Biochemist: How does a nanobody grip a site where hydrophobic side chains mingle with charges and exposed backbone? The target is an NADPH-dependent FMN reductase-like domain-containing protein from Hyphomicrobiales.

Target sequence: MALLVSRCWCYHKHLAMLIVKLIPEGLPMTKLLALSGSLRAVSMNKSVLEACSQLVPAGVSVALYAGLAGLPPFNPDLDGDKPPKKIVALRKQVGAADGLIISCPEYAHGIPGSFKNMLDWLVSCVEFPGKPVLLINTSPHSERITPLLMEVLMTMSAHVITSAALTLPLKGRKLDADGIAKSAEFGTPLRAGLASFVDGINAV

Starting nanobody: QLQLVESGGGLVQAGGSMRLSCAASRNISYMSTGWHRQAPGKQRELVAKILSGRTKYADSVKGRFTISRDNTKNTVYLQMNSLKVEDTAVYYCAAYDFDESELYWGQGTQVTVSS

Co-folded model of the target and the binder:
């Protein structure tokens, strides 16, 4: 159900409420943080996340997390009062986000080690519980990655929004971010999933 | 279904403080929750909201109001300091359940700030 709708519109004959676009009332922009599980320079997972920046509704920003390769190996001895600076930066970016978008490949039937390492550092992040998560799977033949990510994310108390989750079979299609965004096959469902995800975040 | 019950409203002098509570009938830990208000003759407006530890405030209340949530008690709070006459309104608790795509409201509690 789109919403506009709702309701302000149910009785249109005399209703003073209008179909007029209203300028936001000074509330902060919705901030999404995109996390690619690939370290590759060219990756479908990165490209689909870059396409999200083009497709989100007005008033929404998407930042692509760039620090995955530089995170130290998780060591609970280092997770005390003063964790490594790169972990402080990671947790700050995650904490500032209203929601996360994750696109992660399946390596050796599992979560890529570098991405799992990042998730390990987020286990004690106080801003992570309840965080809304949109999952995108770019390869339907990778059948294990989504259940594995859901198990880990749910154990960490993130809130994976399964009704908005997307499978976009991009493998072999040789599309970059612009091609994904303009494609009716991929851009249309991606735009709709993003809008639904953002509507939920902003519903209150 | 989710029931939200606000409490803590009443009469307070300008410059005073008041804390509102919103008790939820079930787990709200995964929901977006917040407070709206409606002054006489005006439209309902967002005051503050909290999702996953991240808080957002209307400009008119920043620095004076603090939203918090205790998930073990299924309760959302609004601490209101340095109250002004223009804060007079009915205050409503709201919660959005992402799994059901459903927005719930409480019945409201009156806050009256006298000069």
């Amino acid at each position: 159900m789109a919403l506009l709708v709702s309701r302000c519109w149910c009785y249109h004959k005399h209703l003073a409420m209008l179909i007029v676009k209203l300028i936001p009332e000074g509330l902060p922009m919705t901030k999404l943080l995109a996390l690619s599980g690939s370290l590759r320079a060219v990756s479908m997972n990165k490209s689909v996340l870059e396409a999200c920046s083009q497709l989100v509704p007005a008033g929404v920003s998407v930042a692509l997390y760039a620090g995955l390769a530089g995170l130290p190996p998780f060591n609970p001895d280092l997770d005390g009062d003063k964790p490594p600076k790169k972990i402080v930066a990671l947790r700050k970016q995650v904490g500032a986000a209203d929601g996360l978008i994750i696109s992660c490949p399946e390596y050796a039937h599992g979560i890529p080690g570098s991405f799992k390492n990042m998730l390990d550092w987020l286990v004690s992040c106080v801003e992570f519980p309840g965080k809304p998560v949109l999952l995108i799977n770019t390869s339907p033949h990778s059948e294990r990655i989504t259940p594995l990510l859901m198990e880990v994310l749910m154990t960490m108390s993130a809130h994976v929004i399964t009704s908005a989750a997307l499978t976009l079979p991009l493998k072999g299609r040789k599309l970059d971010a612009d091609g994904i965004a303009k494609s009716a096959e991929f851009g249309t469902p991606l735009r709709a999933g993003l809008a639904s995800f953002v509507d939920g975040i902003n519903a209150v | 279904q989710l029931q939200l019950v606000e409490s803590g409203g009443g009469l307070v002098q300008a410059g005073g403080s008041m804390r509102l509570s919103c008790a939820a009938s079930r787990n709200i830990s995964y929901m977006s929750t917040g407070w709206h208000r409606q002054a006489p003759g005006k439209q309902r407006e967002l005051v503050a909201k909290i999702l996953s530890g991240r808080t957002k405030y209307a400009d008119s209340v920043k620095g004076r109001f603090t939203i918090s949530r205790d998930n073990t008690k299924n309760t959302v709070y609004l601490q209101m300091n340095s109250l002004k006459v223009e804060d007079t309104a009915v205050y409503y608790c709201a919660a959005y359940d992402f799994d059901e795509s459903e927005l719930y409201w409480g019945q409201g509690t009156q806050v009256t700030v006298s000069s």

Structural biologist: Every structure and binding effect here is a prediction, with no measurement behind it. Numbering runs sequentially along each chain, without an antibody scheme.

Biochemist: Is Lys56→Ser, in the binder's CDR2, expected to enhance or reduce affinity?

Structural biologist: It is expected to reduce it. Lys56 rests against target Pro28 and forms a salt bridge with target Asp98. Serine has neither the reach nor the charge, which probably explains why the variant cannot be placed reliably. The starting design remains the parent.

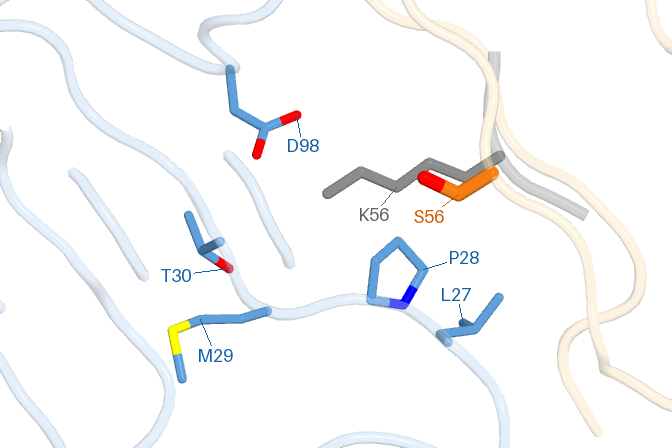
Lys56→Ser near target Pro28 and Asp98, with the old side chain gray, the new one orange and target residues blue. Throughout, dashed lines are the polar contacts of just the one model drawn; the discussion ignores those that don't recur across predictions.

Biochemist: Is Ala94→Tyr, in CDR3, an upgrade?

Structural biologist: No, a large predicted downgrade. Ala94 only grazes target Val204, and with tyrosine no convincing complex emerges. There may be too little room for a ring, so alanine stays.

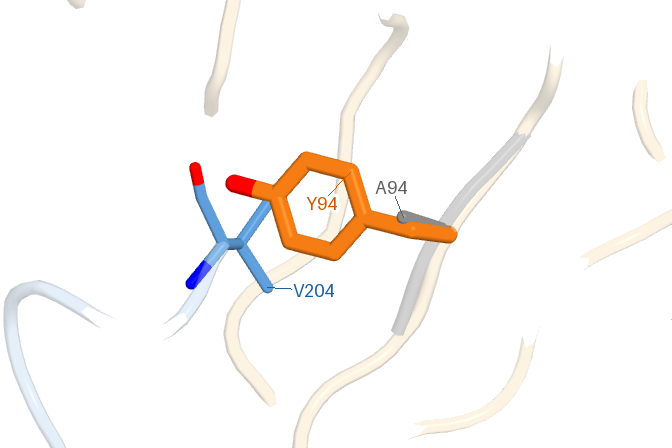
Ala94→Tyr overlaid on the parent's pose, beside target Val204.

Biochemist: Is binding diminished with Ser52→Leu, in CDR2?

Structural biologist: Yes, predicted binding falls sharply. Ser52 hydrogen-bonds to the target backbone at Glu127, Pro129 and Lys131, and nestles against Gly130 and Lys131. The variant's placement is uncertain, but leucine lacks the hydroxyl and probably crowds that loop.

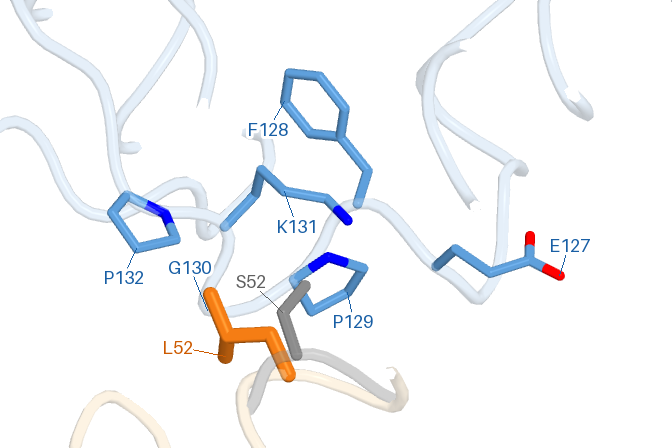
Ser52→Leu overlaid on the parent's pose, beside target Glu127 through Pro132.

Biochemist: Would you label Ala58→Trp, in CDR2, a gain, a loss or neutral?

Structural biologist: A predicted loss. Ala58 just brushes target Leu27. An indole could add hydrophobic contact in principle, but this variant has no dependable binding geometry, suggesting that the bulk fits poorly.

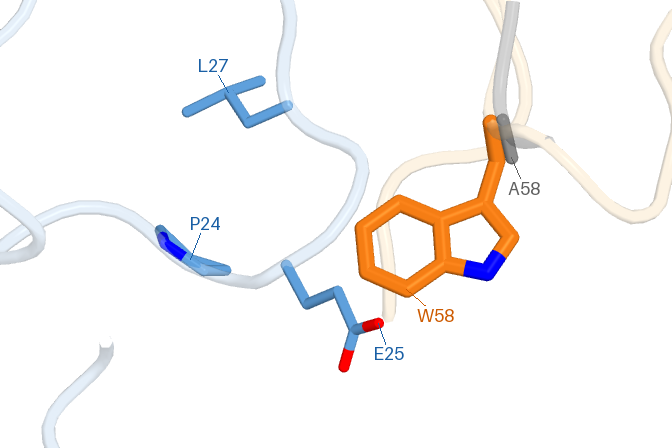
Ala58→Trp near target Pro24, Glu25 and Leu27.

Biochemist: Should Tyr57→Pro, next door, raise or lower affinity?

Structural biologist: It is expected to do neither. Tyr57 scarcely reaches target Leu27, and proline makes no persistent contact, so little seems to be at stake. The parent keeps tyrosine.

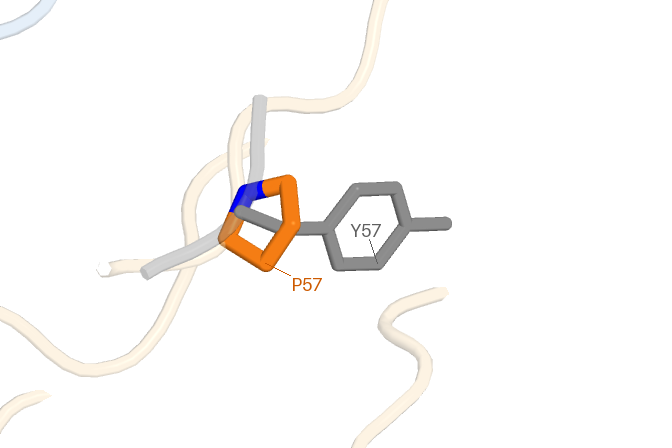
Tyr57→Pro, with no target residue close enough to be drawn.

Biochemist: Is Leu51→His, also in CDR2, an upgrade?

Structural biologist: No, a steep downgrade in the predictions. Leu51 lies against target Pro132 and Ile201, both nonpolar. A flat, polar imidazole presumably suits that patch badly, and the variant finds no clear way to sit on the target.

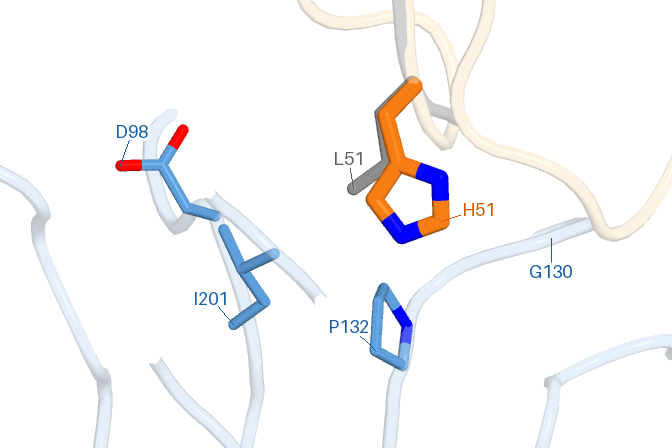
Leu51→His overlaid on the parent's pose, near target Pro132 and Ile201.

Biochemist: Does Tyr96→Lys, in CDR3, diminish binding?

Structural biologist: Yes, modelled binding is greatly diminished. Tyr96 covers target Gly200 and Ala203, whose small size lets a ring approach closely. A flexible, charged lysine probably cannot replace that broad face, though its own contacts are uncertain.

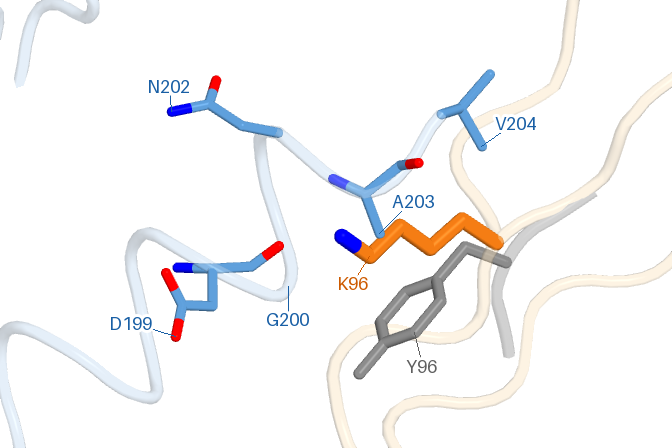
Tyr96→Lys overlaid on the parent's pose, near target Gly200 and Ala203.

Biochemist: Gain, loss or neutral for Gly53→Val, in CDR2?

Structural biologist: A predicted gain, and this variant becomes the parent. Glycine has no lasting contact, whereas valine meets target Gly95 and Glu127. Elsewhere, binder Lys49 gains a hydrogen bond to the backbone of target Val204, while binder Ser52 loses those to target Glu127 and Lys131. The added packing plausibly helps outweigh that cost.

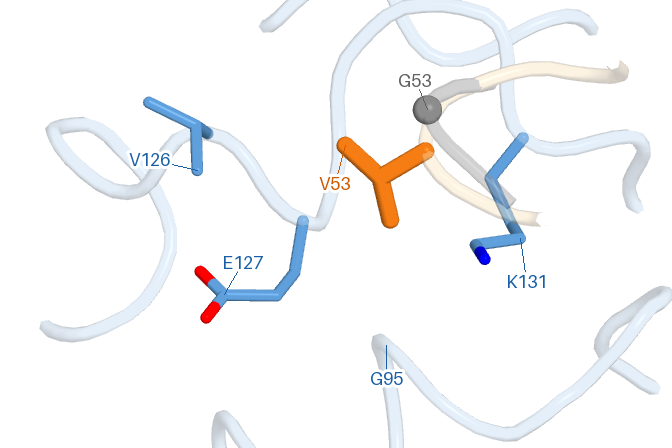
Gly53→Val among target Gly95, Val126, Glu127 and Lys131.

Biochemist: On that parent, is Tyr30→Asn, in CDR1, expected to enhance or reduce affinity?

Structural biologist: Expected to reduce it greatly. Tyr30 leans on target His159 and also hydrogen-bonds to it through the binder backbone. Asparagine could keep a backbone bond, yet gives no trustworthy complex, so I infer that the ring's packing matters.

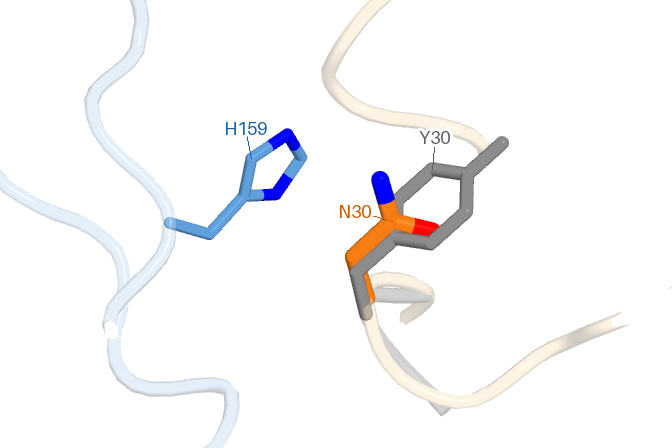
Tyr30→Asn overlaid on the parent's pose, beside target His159.

Biochemist: Is Ala94→Tyr an upgrade with Val53 in the binder?

Structural biologist: No, again a large predicted downgrade. Alanine's glancing contact with target Val204 is as before, and tyrosine again leaves the binding mode unresolved. The CDR2 substitution apparently does nothing to relieve the suspected crowding.

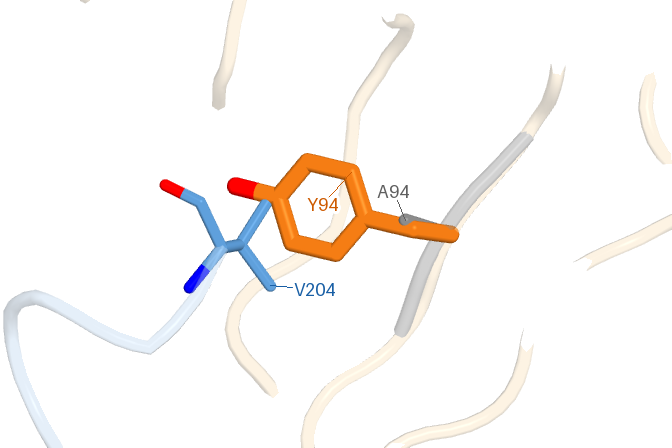
Ala94→Tyr overlaid on this parent's pose, beside target Val204.

Biochemist: Is binding diminished with Ser29→Ala, in CDR1?

Structural biologist: No, it is predicted to be enhanced, and Ala29 joins the parent. Both residues only skim target Gly130, so the contacts do not explain why removing the hydroxyl helps.

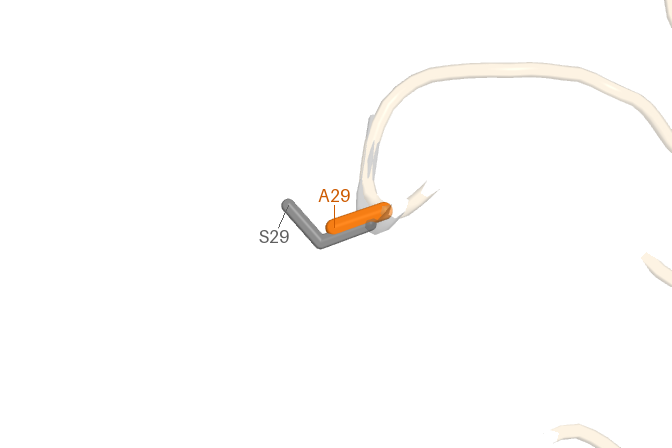
Ser29→Ala, with no target residue near enough to be drawn.

Biochemist: How would you label Ser52→Thr: gain, loss or neutral?

Structural biologist: A large predicted loss. In this parent, Ser52 hydrogen-bonds to the backbone of target Pro129 and fits against target Gly130 and Lys131. Threonine retains a hydroxyl, yet its complex is poorly defined. Together with the leucine round, this suggests a space too tight for even an extra methyl.

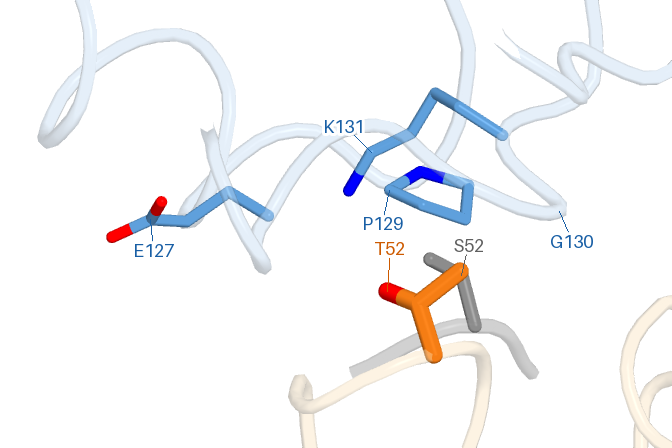
Ser52→Thr near target Glu127, Pro129, Gly130 and Lys131.

Biochemist: Should Leu51→Ile enhance or reduce affinity?

Structural biologist: The expectation is reduced affinity. Isoleucine keeps leucine's contact with target Pro132 but loses target Ile201. Binder Val53 picks up target Val126, while binder Arg54 parts from target Ala97. Isoleucine branches nearer the backbone, so shape seems to count here as well as the nonpolar character that histidine lacks. Leucine stays.

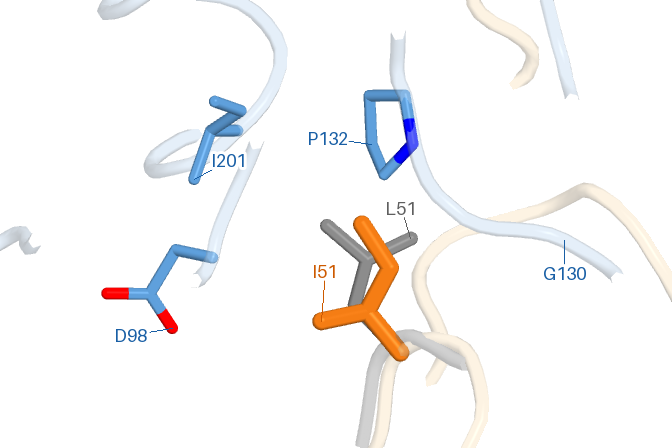
Leu51→Ile near target Asp98, Gly130, Pro132 and Ile201.

Biochemist: Is Val53→Glu an upgrade?

Structural biologist: No, a predicted downgrade. Valine sits against target Glu127, whereas glutamate makes only faint contact with target Val126. Binder Arg54 also shifts its packing from target Ala97 to Asp98. Repulsion from Glu127 may keep the new carboxylate away, leaving this position poorly packed, as it is with glycine.

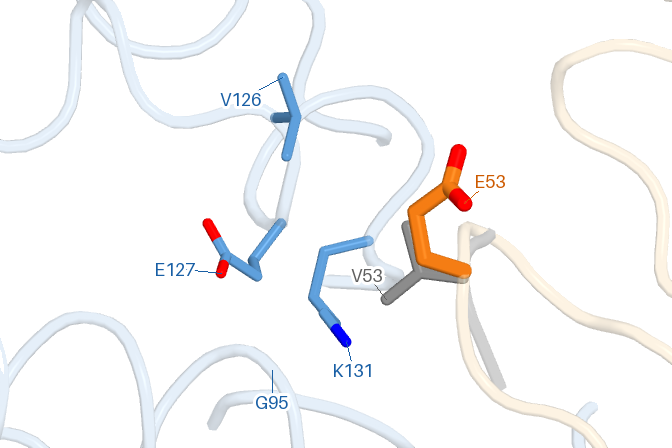
Val53→Glu among target Gly95, Val126, Glu127 and Lys131.

Biochemist: Does Ser32→Pro, in CDR1, diminish binding?

Structural biologist: No, computed binding is enhanced, and proline is carried forward. Both residues contact target Val204, but now the binder's framework His36 hydrogen-bonds to that residue's backbone. Meanwhile, binder Arg54 loses contact with target Ala97, and binder Asp99 loses its hydrogen bond to target His159. Proline may offer valine a less polar neighbor or stiffen the binder in a useful shape.

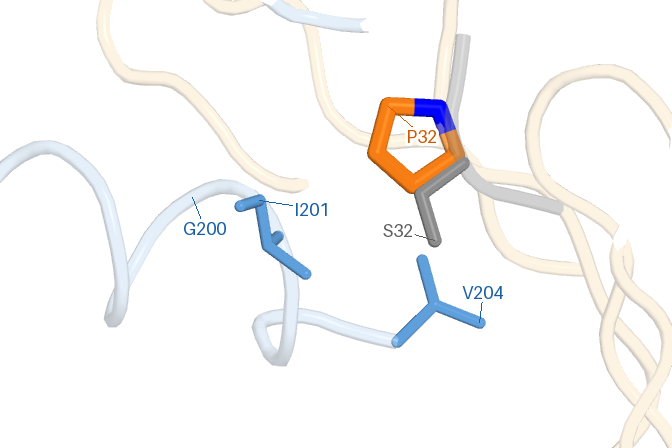
Ser32→Pro near target Gly200, Ile201 and Val204.

Biochemist: Which design ranks highest overall?

Structural biologist: The one carrying Ser29→Ala + Ser32→Pro + Gly53→Val. It is predicted to bind far better than the start, with a confidently modelled interface.

Its sequence: QLQLVESGGGLVQAGGSMRLSCAASRNIAYMPTGWHRQAPGKQRELVAKILSVRTKYADSVKGRFTISRDNTKNTVYLQMNSLKVEDTAVYYCAAYDFDESELYWGQGTQVTVSS

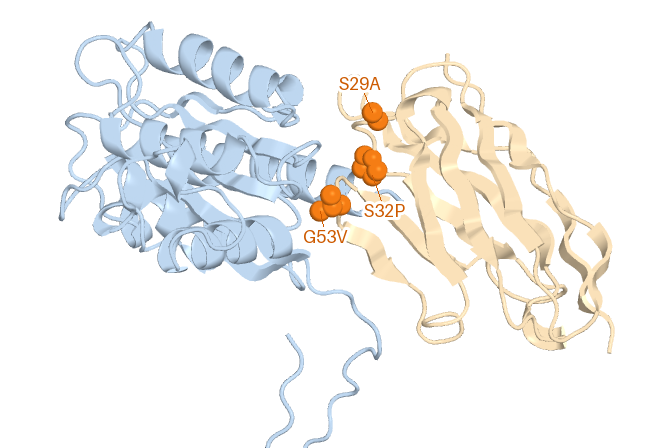
The whole final complex, with the target pale blue, the binder pale orange and the side chains of binder Ala29, Pro32 and Val53 as orange spheres.

Biochemist: What does this target want from a binder?

Structural biologist: The predictions favor closely fitted packing, with Tyr30 on target His159, Tyr96 over target Gly200 and Ala203, and Leu51 spanning target Pro132 and Ile201. Beside the target loop around Pro129, they favor a small hydrogen-bonding serine at binder position 52 and a compact, uncharged valine at 53. They also prefer Pro32 against target Val204, Ala29 for unclear reasons, and the long, positive Lys56 by target Pro28, although its starting salt bridge is absent from the final complex.

Binder Arg54 pairs with target Asp98, and binder Phe98 lies across target Pro132, His159, Ile161, Gly200 and Ile201. Both look important, but no round varies them.

In the binder, the predictions argue against bulky rings at 58 and 94, enlarging Ser52, negative charge at 53, and polar replacements for Tyr30, Leu51 or Tyr96. Even conservative substitutions at 51 and 52 are expected to weaken binding, so shape deserves as much attention as chemical class.